The target is ADP-ribosylation factor.

Target sequence: MGLSFAKLFSRLFAKKEMRILMVGLDAAGKTTILYKLKLGEIVTTIPTIGFNVETVEYKNISFTVWDVGGQDKIRPLWRHYFQNTQGLIFVVDSNDRDRVVEARDELHRMLNEDELRDAVLLVFANKQDLPNAMNAAEITDKLGLHSLRQRHWYIQSTCATSGEGLYEGLDWLSNNIASKA

Starting minibinder sequence: SRAAMLARIQEMLEDSRANLRQSPPEDFAEILRFSLFLPAMALRENGVAPDSAEYQRIYSRFRASLEQVIEELRQ

Backbone model:
Amino acid sequence: MGLSFAKLFSRLFAKKEMRILMVGLDAAGKTTILYKLKLGEIVTTIPTIGFNVETVEYKNISFTVWDVGGQDKIRPLWRHYFQNTQGLIFVVDSNDRDRVVEARDELHRMLNEDELRDAVLLVFANKQDLPNAMNAAEITDKLGLHSLRQRHWYIQSTCATSGEGLYEGLDWLSNNIASKA
Amino acid sequence: SRAAMLARIQEMLEDSRANLRQSPPEDFAEILRFSLFLPAMALRENGVAPDSAEYQRIYSRFRASLEQVIEELRQ
Repeated sequence: MGLSFAKLFSRLFAKKEMRILMVGLDAAGKTTILYKLKLGEIVTTIPTIGFNVETVEYKNISFTVWDVGGQDKIRPLWRHYFQNTQGLIFVVDSNDRDRVVEARDELHRMLNEDELRDAVLLVFANKQDLPNAMNAAEITDKLGLHSLRQRHWYIQSTCATSGEGLYEGLDWLSNNIASKA
Repeated sequence: SRAAMLARIQEMLEDSRANLRQSPPEDFAEILRFSLFLPAMALRENGVAPDSAEYQRIYSRFRASLEQVIEELRQ
């Protein structure tokens, strides 16, 4: 981390226009990751109660952050959020064994949406600094990632508070998103 | 294009109005707040600055349309 993350991020995604959706259950660490990225321009326009949606833009890249659990009342609007998404980042709390099945179910429900059929999947197994956290292999199994057919995916261990793993995961994402024609 | 952006925002509005009509009243405030992210996202994707008159006009009309549906449904 010799350079600011914004400068490294810009080098990875140069000349690409990208829309990235970052999702996961509440408390998985999505907001911490967003702030650690320090992309500089927060364009969050609407605070929500019980449902957090934030967007950060940096040059040609837009990150939209979204809680997915318990939001069936807005599911008819999901297609508008998923359109033109090239990368999906799913953040899971690796220390929360009680909710990992709920996380799996929400992930697979989201991946069934037609608008995401071409998006690559990056899973952040977050909170790896905690001593009893599930490792990446266990999270892979618990999320059923090996059952994903025709989906390009990768799992990266992260500690959002330190920033460990974030660059490596985003590096994979930048190399695996198909360029727009 | 500006026309494509406006058409997309109109589609978002139509879907948001329909969602409100299919929902119980206790969900209206959360649905309204969530729906308002859509025109903000579309405007930003098309380079319309948040402090511009165009942004505020489009956003305000979107919000007002949804609030009118909510008022109608509560009567």

Every structure and outcome here is a computational prediction, and none has been measured in a laboratory.

## Step 1: M12H and D15W

Might a binder carrying M12H and D15W be expected to bind more poorly than the starting design, our first baseline? Yes, far poorer binding is expected. The binder's Met12 and Asp15, on helix 1, both rest against target His80. Asp15 also hydrogen-bonds to that histidine and forms a salt bridge with target Arg79. The variant cannot be placed reliably on the target, perhaps because this cluster is disrupted, though either mutation could be responsible.

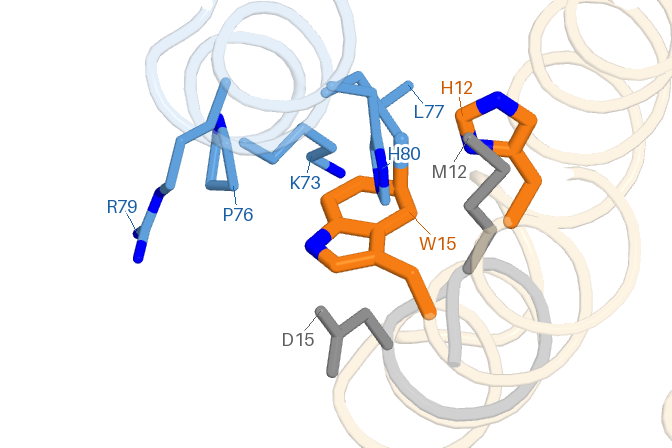
D15W and M12H near target Arg79 and His80, with old side chains in gray, new ones in orange and target residues in blue. Dashes in these pictures mark polar contacts in a single prediction; the text counts only contacts that most of the models share.

## Step 2: D15Q and S16L

Should the pair D15Q and S16L be avoided? Yes, predicted binding drops sharply. Glutamine lacks the charge that binder Asp15 offers target Arg79, while leucine adds bulk where binder Ser16 only grazes target Leu77. Both are plausible costs, but no dependable complex emerges to distinguish them.

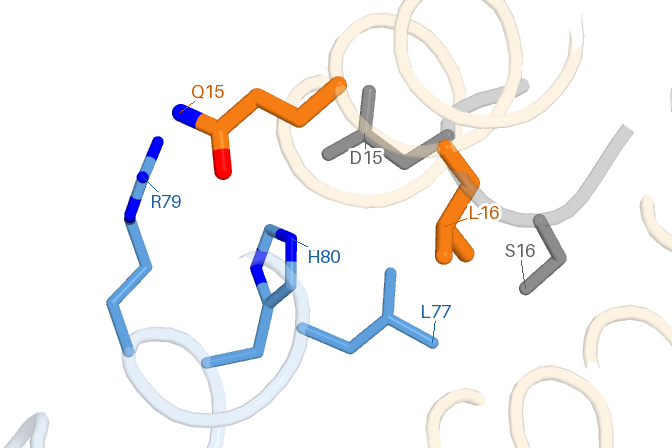
D15Q and S16L beside target Leu77, Arg79 and His80.

## Step 3: E30K and F37Y

If E30K and F37Y were the only differences from the baseline, would binding remain the same? Yes, roughly so in the prediction. On binder helix 2, Glu30 forms a salt bridge with target Lys73, whereas Lys30 lies against target Ile74. Binder Tyr37 keeps the phenylalanine's contacts with target Val53, Thr55 and Tyr81, loses Thr64, and adds a hydrogen bond to Thr55. The changes may offset each other or simply matter little. Neither is kept.

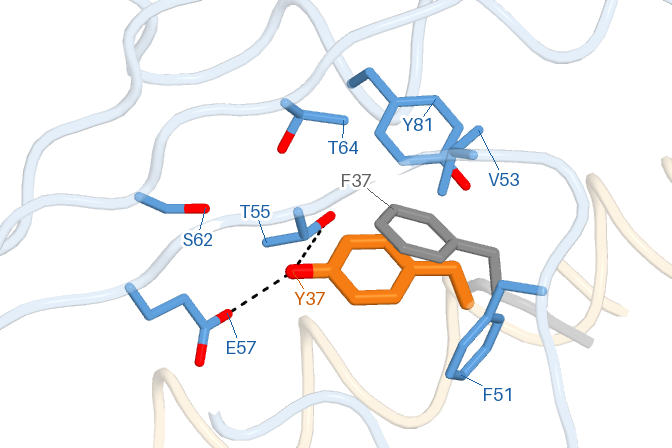
F37Y among target Val53, Thr55, Thr64 and Tyr81.

## Step 4: M12Y and A40N

Does combining M12Y with A40N favor binding or disfavor it? It strongly disfavors predicted binding. Tyrosine may be too bulky for the spot where binder Met12 meets target His80. Binder Ala40 has no consistent target contact, but asparagine could weaken its helix. With the variant's placement uncertain, the cause stays open.

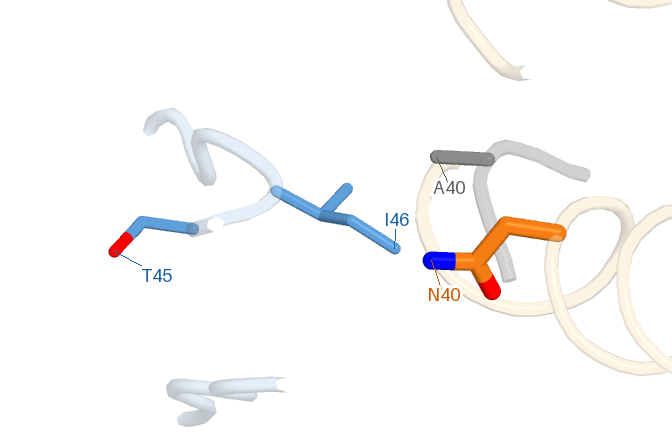
A40N with target Thr45 and Ile46.

## Step 5: D15Q and M41T

Might the variant with D15Q and M41T bind more poorly? Yes, much weaker binding is expected. It gives up the charge facing target Arg79, and a short, branched threonine replaces binder Met41, which reaches target Arg19. No trustworthy bound arrangement is found. D15Q has now appeared in two large losses, though never alone.

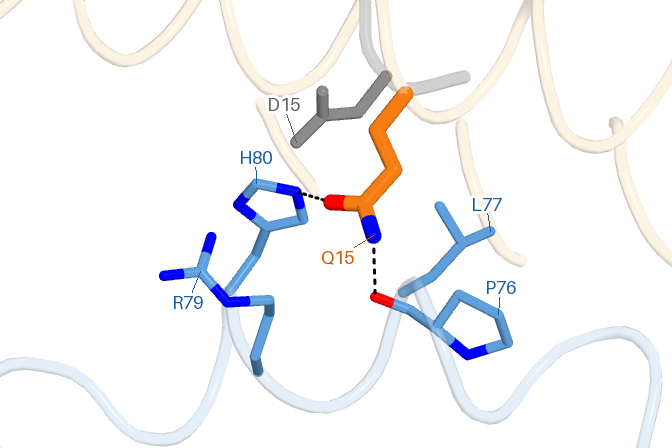
D15Q near target Pro76, Leu77, Arg79 and His80.

## Step 6: D15Y

Should D15Y be avoided? Yes, computed binding falls steeply. This mutation alone leaves the binder without a convincing position on the target, so position 15 matters in its own right. A small, charged aspartate can engage target Arg79 and His80 together, which a large neutral ring probably cannot do as well.

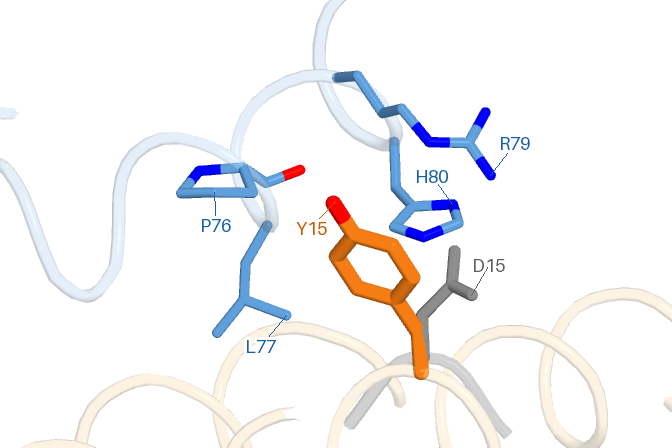
D15Y with target Pro76, Leu77, Arg79 and His80.

## Step 7: L36I and L38E

If only L36I and L38E were changed, would binding stay the same? No, it is predicted to decrease greatly. Binder Leu36 makes no lasting target contact, but Leu38 sits against target His80 and Tyr81. Burying a carboxylate there is likely to be costly, although the two mutations are not separated and the variant yields no reliable complex. The starting design remains the baseline.

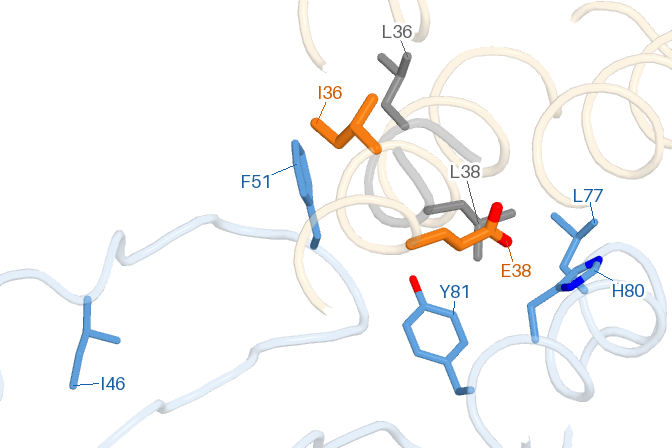
L38E and L36I with target Phe51, Leu77, His80 and Tyr81.

## Step 8: F34W and L38M

Do F34W and L38M favor binding or disfavor it? They favor it in the prediction, and the variant becomes the baseline. Binder Phe34 occupies a hydrophobic patch formed by target Phe51, Val53, Trp66, Ile74, Leu77 and Tyr81. The larger Trp34 trades Leu77 for target Trp78 and keeps the rest, including a backbone hydrogen bond to Tyr81. Binder Met38 retains the leucine's contacts with target His80 and Tyr81 and picks up Leu77. Together they seem to fill the patch more completely, though neither can be credited alone.

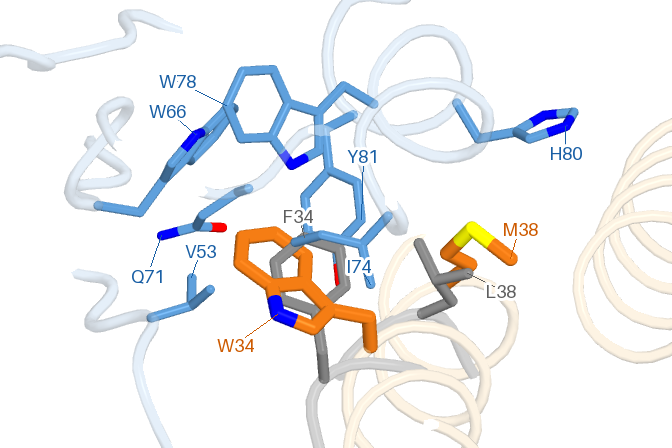
F34W and L38M among target Trp66, Ile74, Trp78, His80 and Tyr81.

## Step 9: N19L

Might the N19L variant be expected to bind more poorly? No, it is predicted to bind better, and N19L joins the baseline. Binder Asn19 hydrogen-bonds to the backbone of target Lys73 and touches Leu77. Leucine gives up that bond and nestles against target Pro76 and Leu77. Covering these nonpolar side chains is apparently worth more than the hydrogen bond.

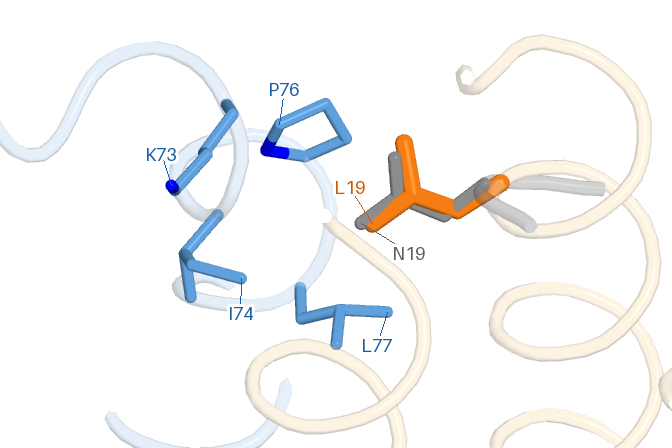
N19L beside target Lys73, Pro76 and Leu77.

## Step 10: R33E

Should R33E be avoided? Not necessarily, since its predicted effect is about neutral. Binder Arg33 lies along target Gly50 and Phe51 and hydrogen-bonds to the Gly50 backbone. Glutamate instead touches target Ile49, Gly50 and Asn52, with hydrogen bonds to the Phe51 and Asn52 backbones and the Asn52 side chain. This stretch seems to offer partners for either charge. The baseline keeps Arg33.

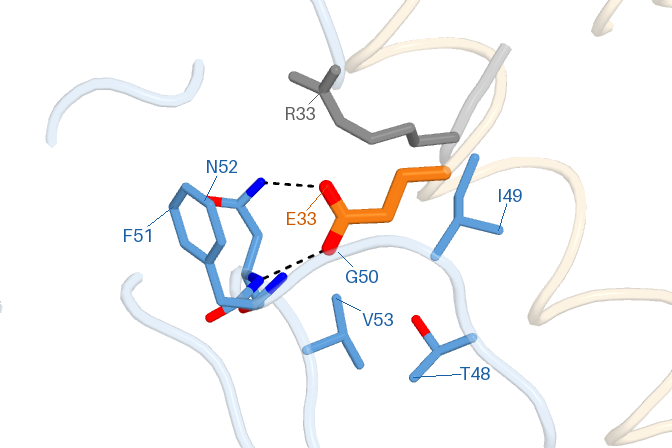
R33E along target Ile49, Gly50, Phe51 and Asn52.

## Step 11: D15N and Y59K

If D15N and Y59K were the only differences from the baseline, would binding hold steady? No, it is expected to decrease. Binder Asn15 still hydrogen-bonds to target His80 and adds a bond to the Pro76 backbone, but the salt bridge to Arg79 disappears. That suggests the charge matters. Binder position 59, on helix 3, has no regular target contact before or after, though its mutation could affect the fold.

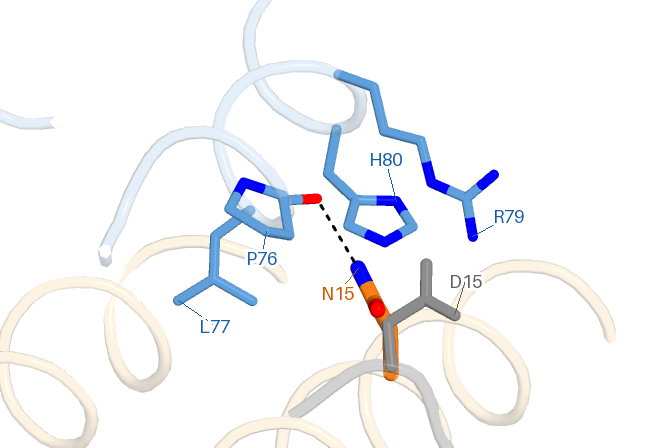
D15N near target Pro76, Arg79 and His80.

## Step 12: R8L and L19M

Does pairing R8L with L19M favor binding or disfavor it? It disfavors modelled binding by a wide margin. Binder Arg8 hydrogen-bonds to target Gln83 and the His80 backbone, whereas leucine merely brushes His80. Binder Met19 keeps target Pro76 and Leu77 and adds Ile74. Other contacts also slip, including the salt bridge from binder Glu30 to target Lys73. Losing Arg8 looks the likelier cause, but it is not tested alone.

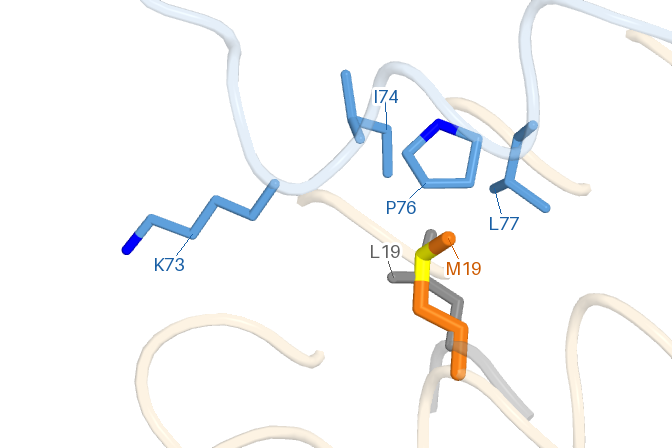
L19M beside target Ile74, Pro76 and Leu77.

## Step 13: F37Y

Might F37Y alone make binding poorer? No, predicted binding is similar. Like binder Phe37, tyrosine contacts target Phe51, Val53 and Tyr81, and it also reaches Ile46 and hydrogen-bonds to Thr55. The new bond may only repay the cost of removing the hydroxyl from water. Phe37 stays.

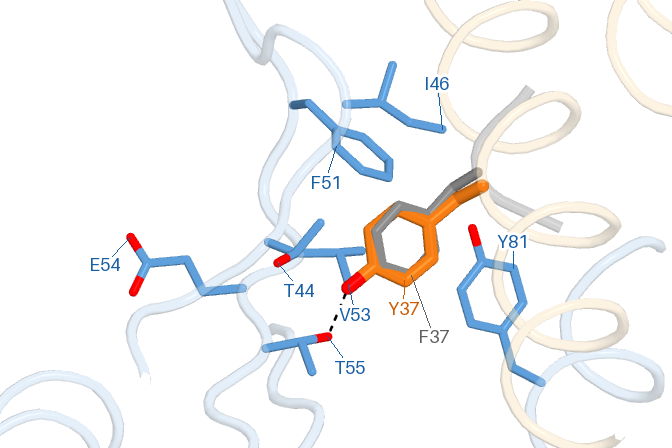
F37Y among target Ile46, Phe51, Val53, Thr55 and Tyr81.

## Step 14: L36E and E45K

Should the combination of L36E and E45K be avoided? Yes, computed binding drops. Binder Glu45 forms a salt bridge with target Arg19 while sitting near the like-charged target Glu17. Lysine removes that repulsion and keeps a hydrogen bond to target Asn84, but loses Arg19, which may be the greater cost. Binder position 36 still has no stable target contact, although an indirect effect is possible.

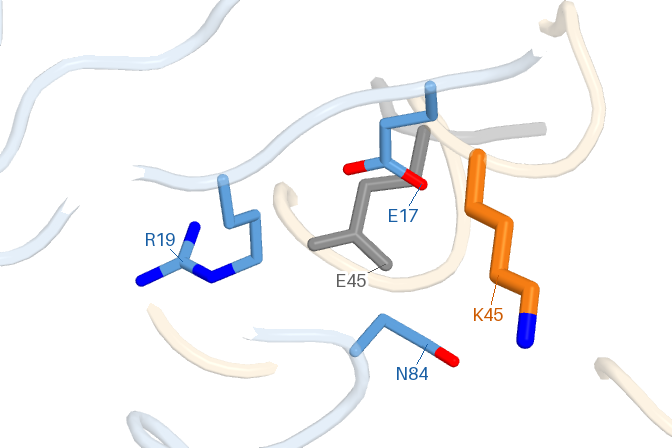
E45K with target Glu17, Arg19 and Asn84.

## Step 15: D15H and E45G

With D15H and E45G as the only changes, would binding remain the same? No, a decrease is predicted. Binder His15 touches target Pro76, Leu77 and His80 and keeps the hydrogen bond to His80, but makes no salt bridge to Arg79. Binder Gly45 loses target Arg19 and Asn84 and scarcely reaches Glu17. The lost charge pairing probably outweighs the added packing.

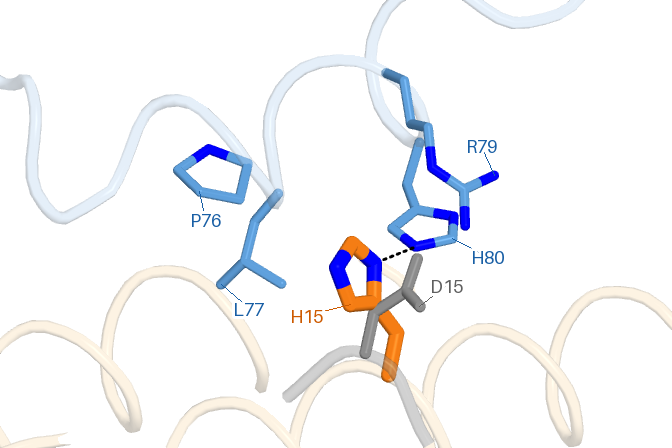
D15H near target Pro76, Leu77, Arg79 and His80.

## Step 16: E11A and D15Q

Do E11A and D15Q favor binding or disfavor it? They heavily disfavor it in the prediction. Binder Glu11 and Asp15 both form salt bridges with target Arg79. Ala11 falls out of contact, while Gln15 touches target Leu77 and hydrogen-bonds to His80 and the Pro76 backbone. Target Arg79 is left without either acidic partner, a plausible reason for the loss.

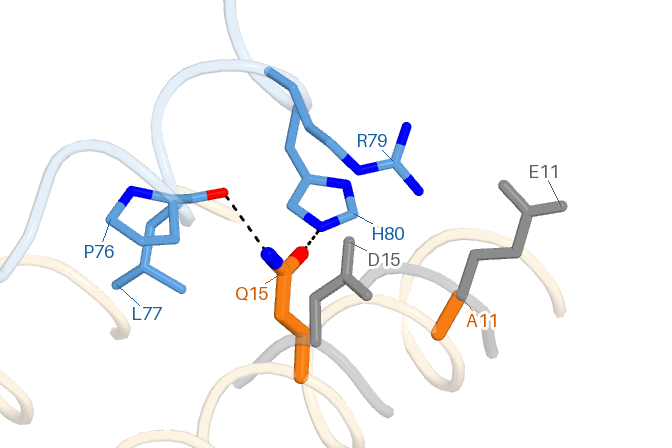
D15Q and E11A with target Pro76, Leu77, Arg79 and His80.

## Step 17: E11I and A40G

Might the variant with E11I and A40G bind more poorly? No, better binding is expected, and both mutations enter the baseline. Binder Ile11 loses the glutamate's salt bridge to target Arg79 and only skims Arg79 and His80. Binder Gly40, like the alanine, has no persistent target contact, and binder Glu45 gains packing against target Asn84. These contacts do not explain the improvement, but Glu11 appears dispensable in this variant, which retains Asp15.

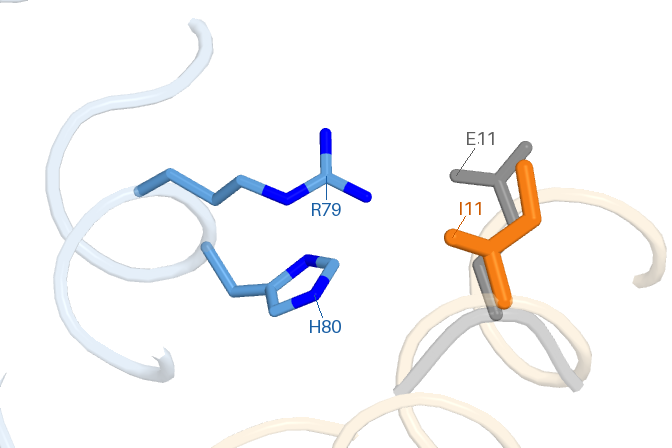
E11I beside target Arg79 and His80.

## The resulting design

The best design carries E11I, N19L, F34W, L38M and A40G, and is predicted to bind far better than the starting one.

Final sequence: SRAAMLARIQIMLEDSRALLRQSPPEDFAEILRWSLFMPGMALRENGVAPDSAEYQRIYSRFRASLEQVIEELRQ

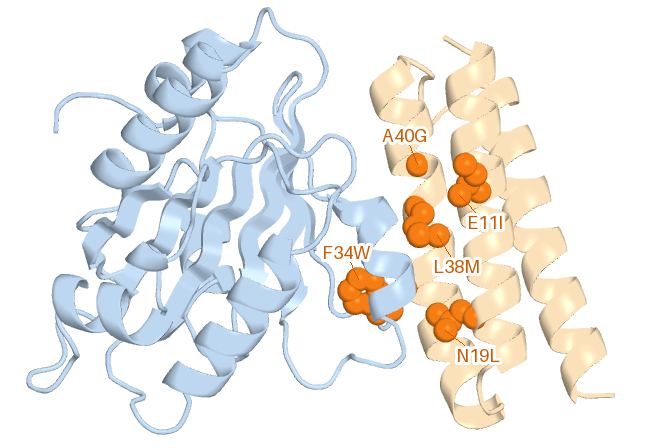
The whole final complex, with the target in pale blue, the binder in pale orange and side chains that differ from the start as orange spheres.

## What the target wants

The predictions favor a hydrophobic center. Binder Trp34 and Met38, introduced together, cover the target patch around Phe51, Trp66, Leu77, Trp78 and Tyr81. Binder position 37 accepts phenylalanine or tyrosine, and leucine suits position 19 better than asparagine beside target Leu77.

Around that center, they favor keeping particular charged residues. The clearest is binder Asp15, facing target Arg79 and His80: every variant replacing it fares worse, though only D15Y is tested alone. Paired mutations also point to keeping binder Arg8 for the target His80 backbone, Met12 for packing against that same residue, and Glu45 for target Arg19. Binder position 33 tolerates either charge, and Ile11 with Gly40 is favored for reasons that remain unclear.

The predictions argue against replacing Asp15 and, more tentatively, against an acid at binder position 38, a ring at 12, or losing the charge at 8 or 45. An extra hydrogen bond does not by itself promise stronger predicted binding.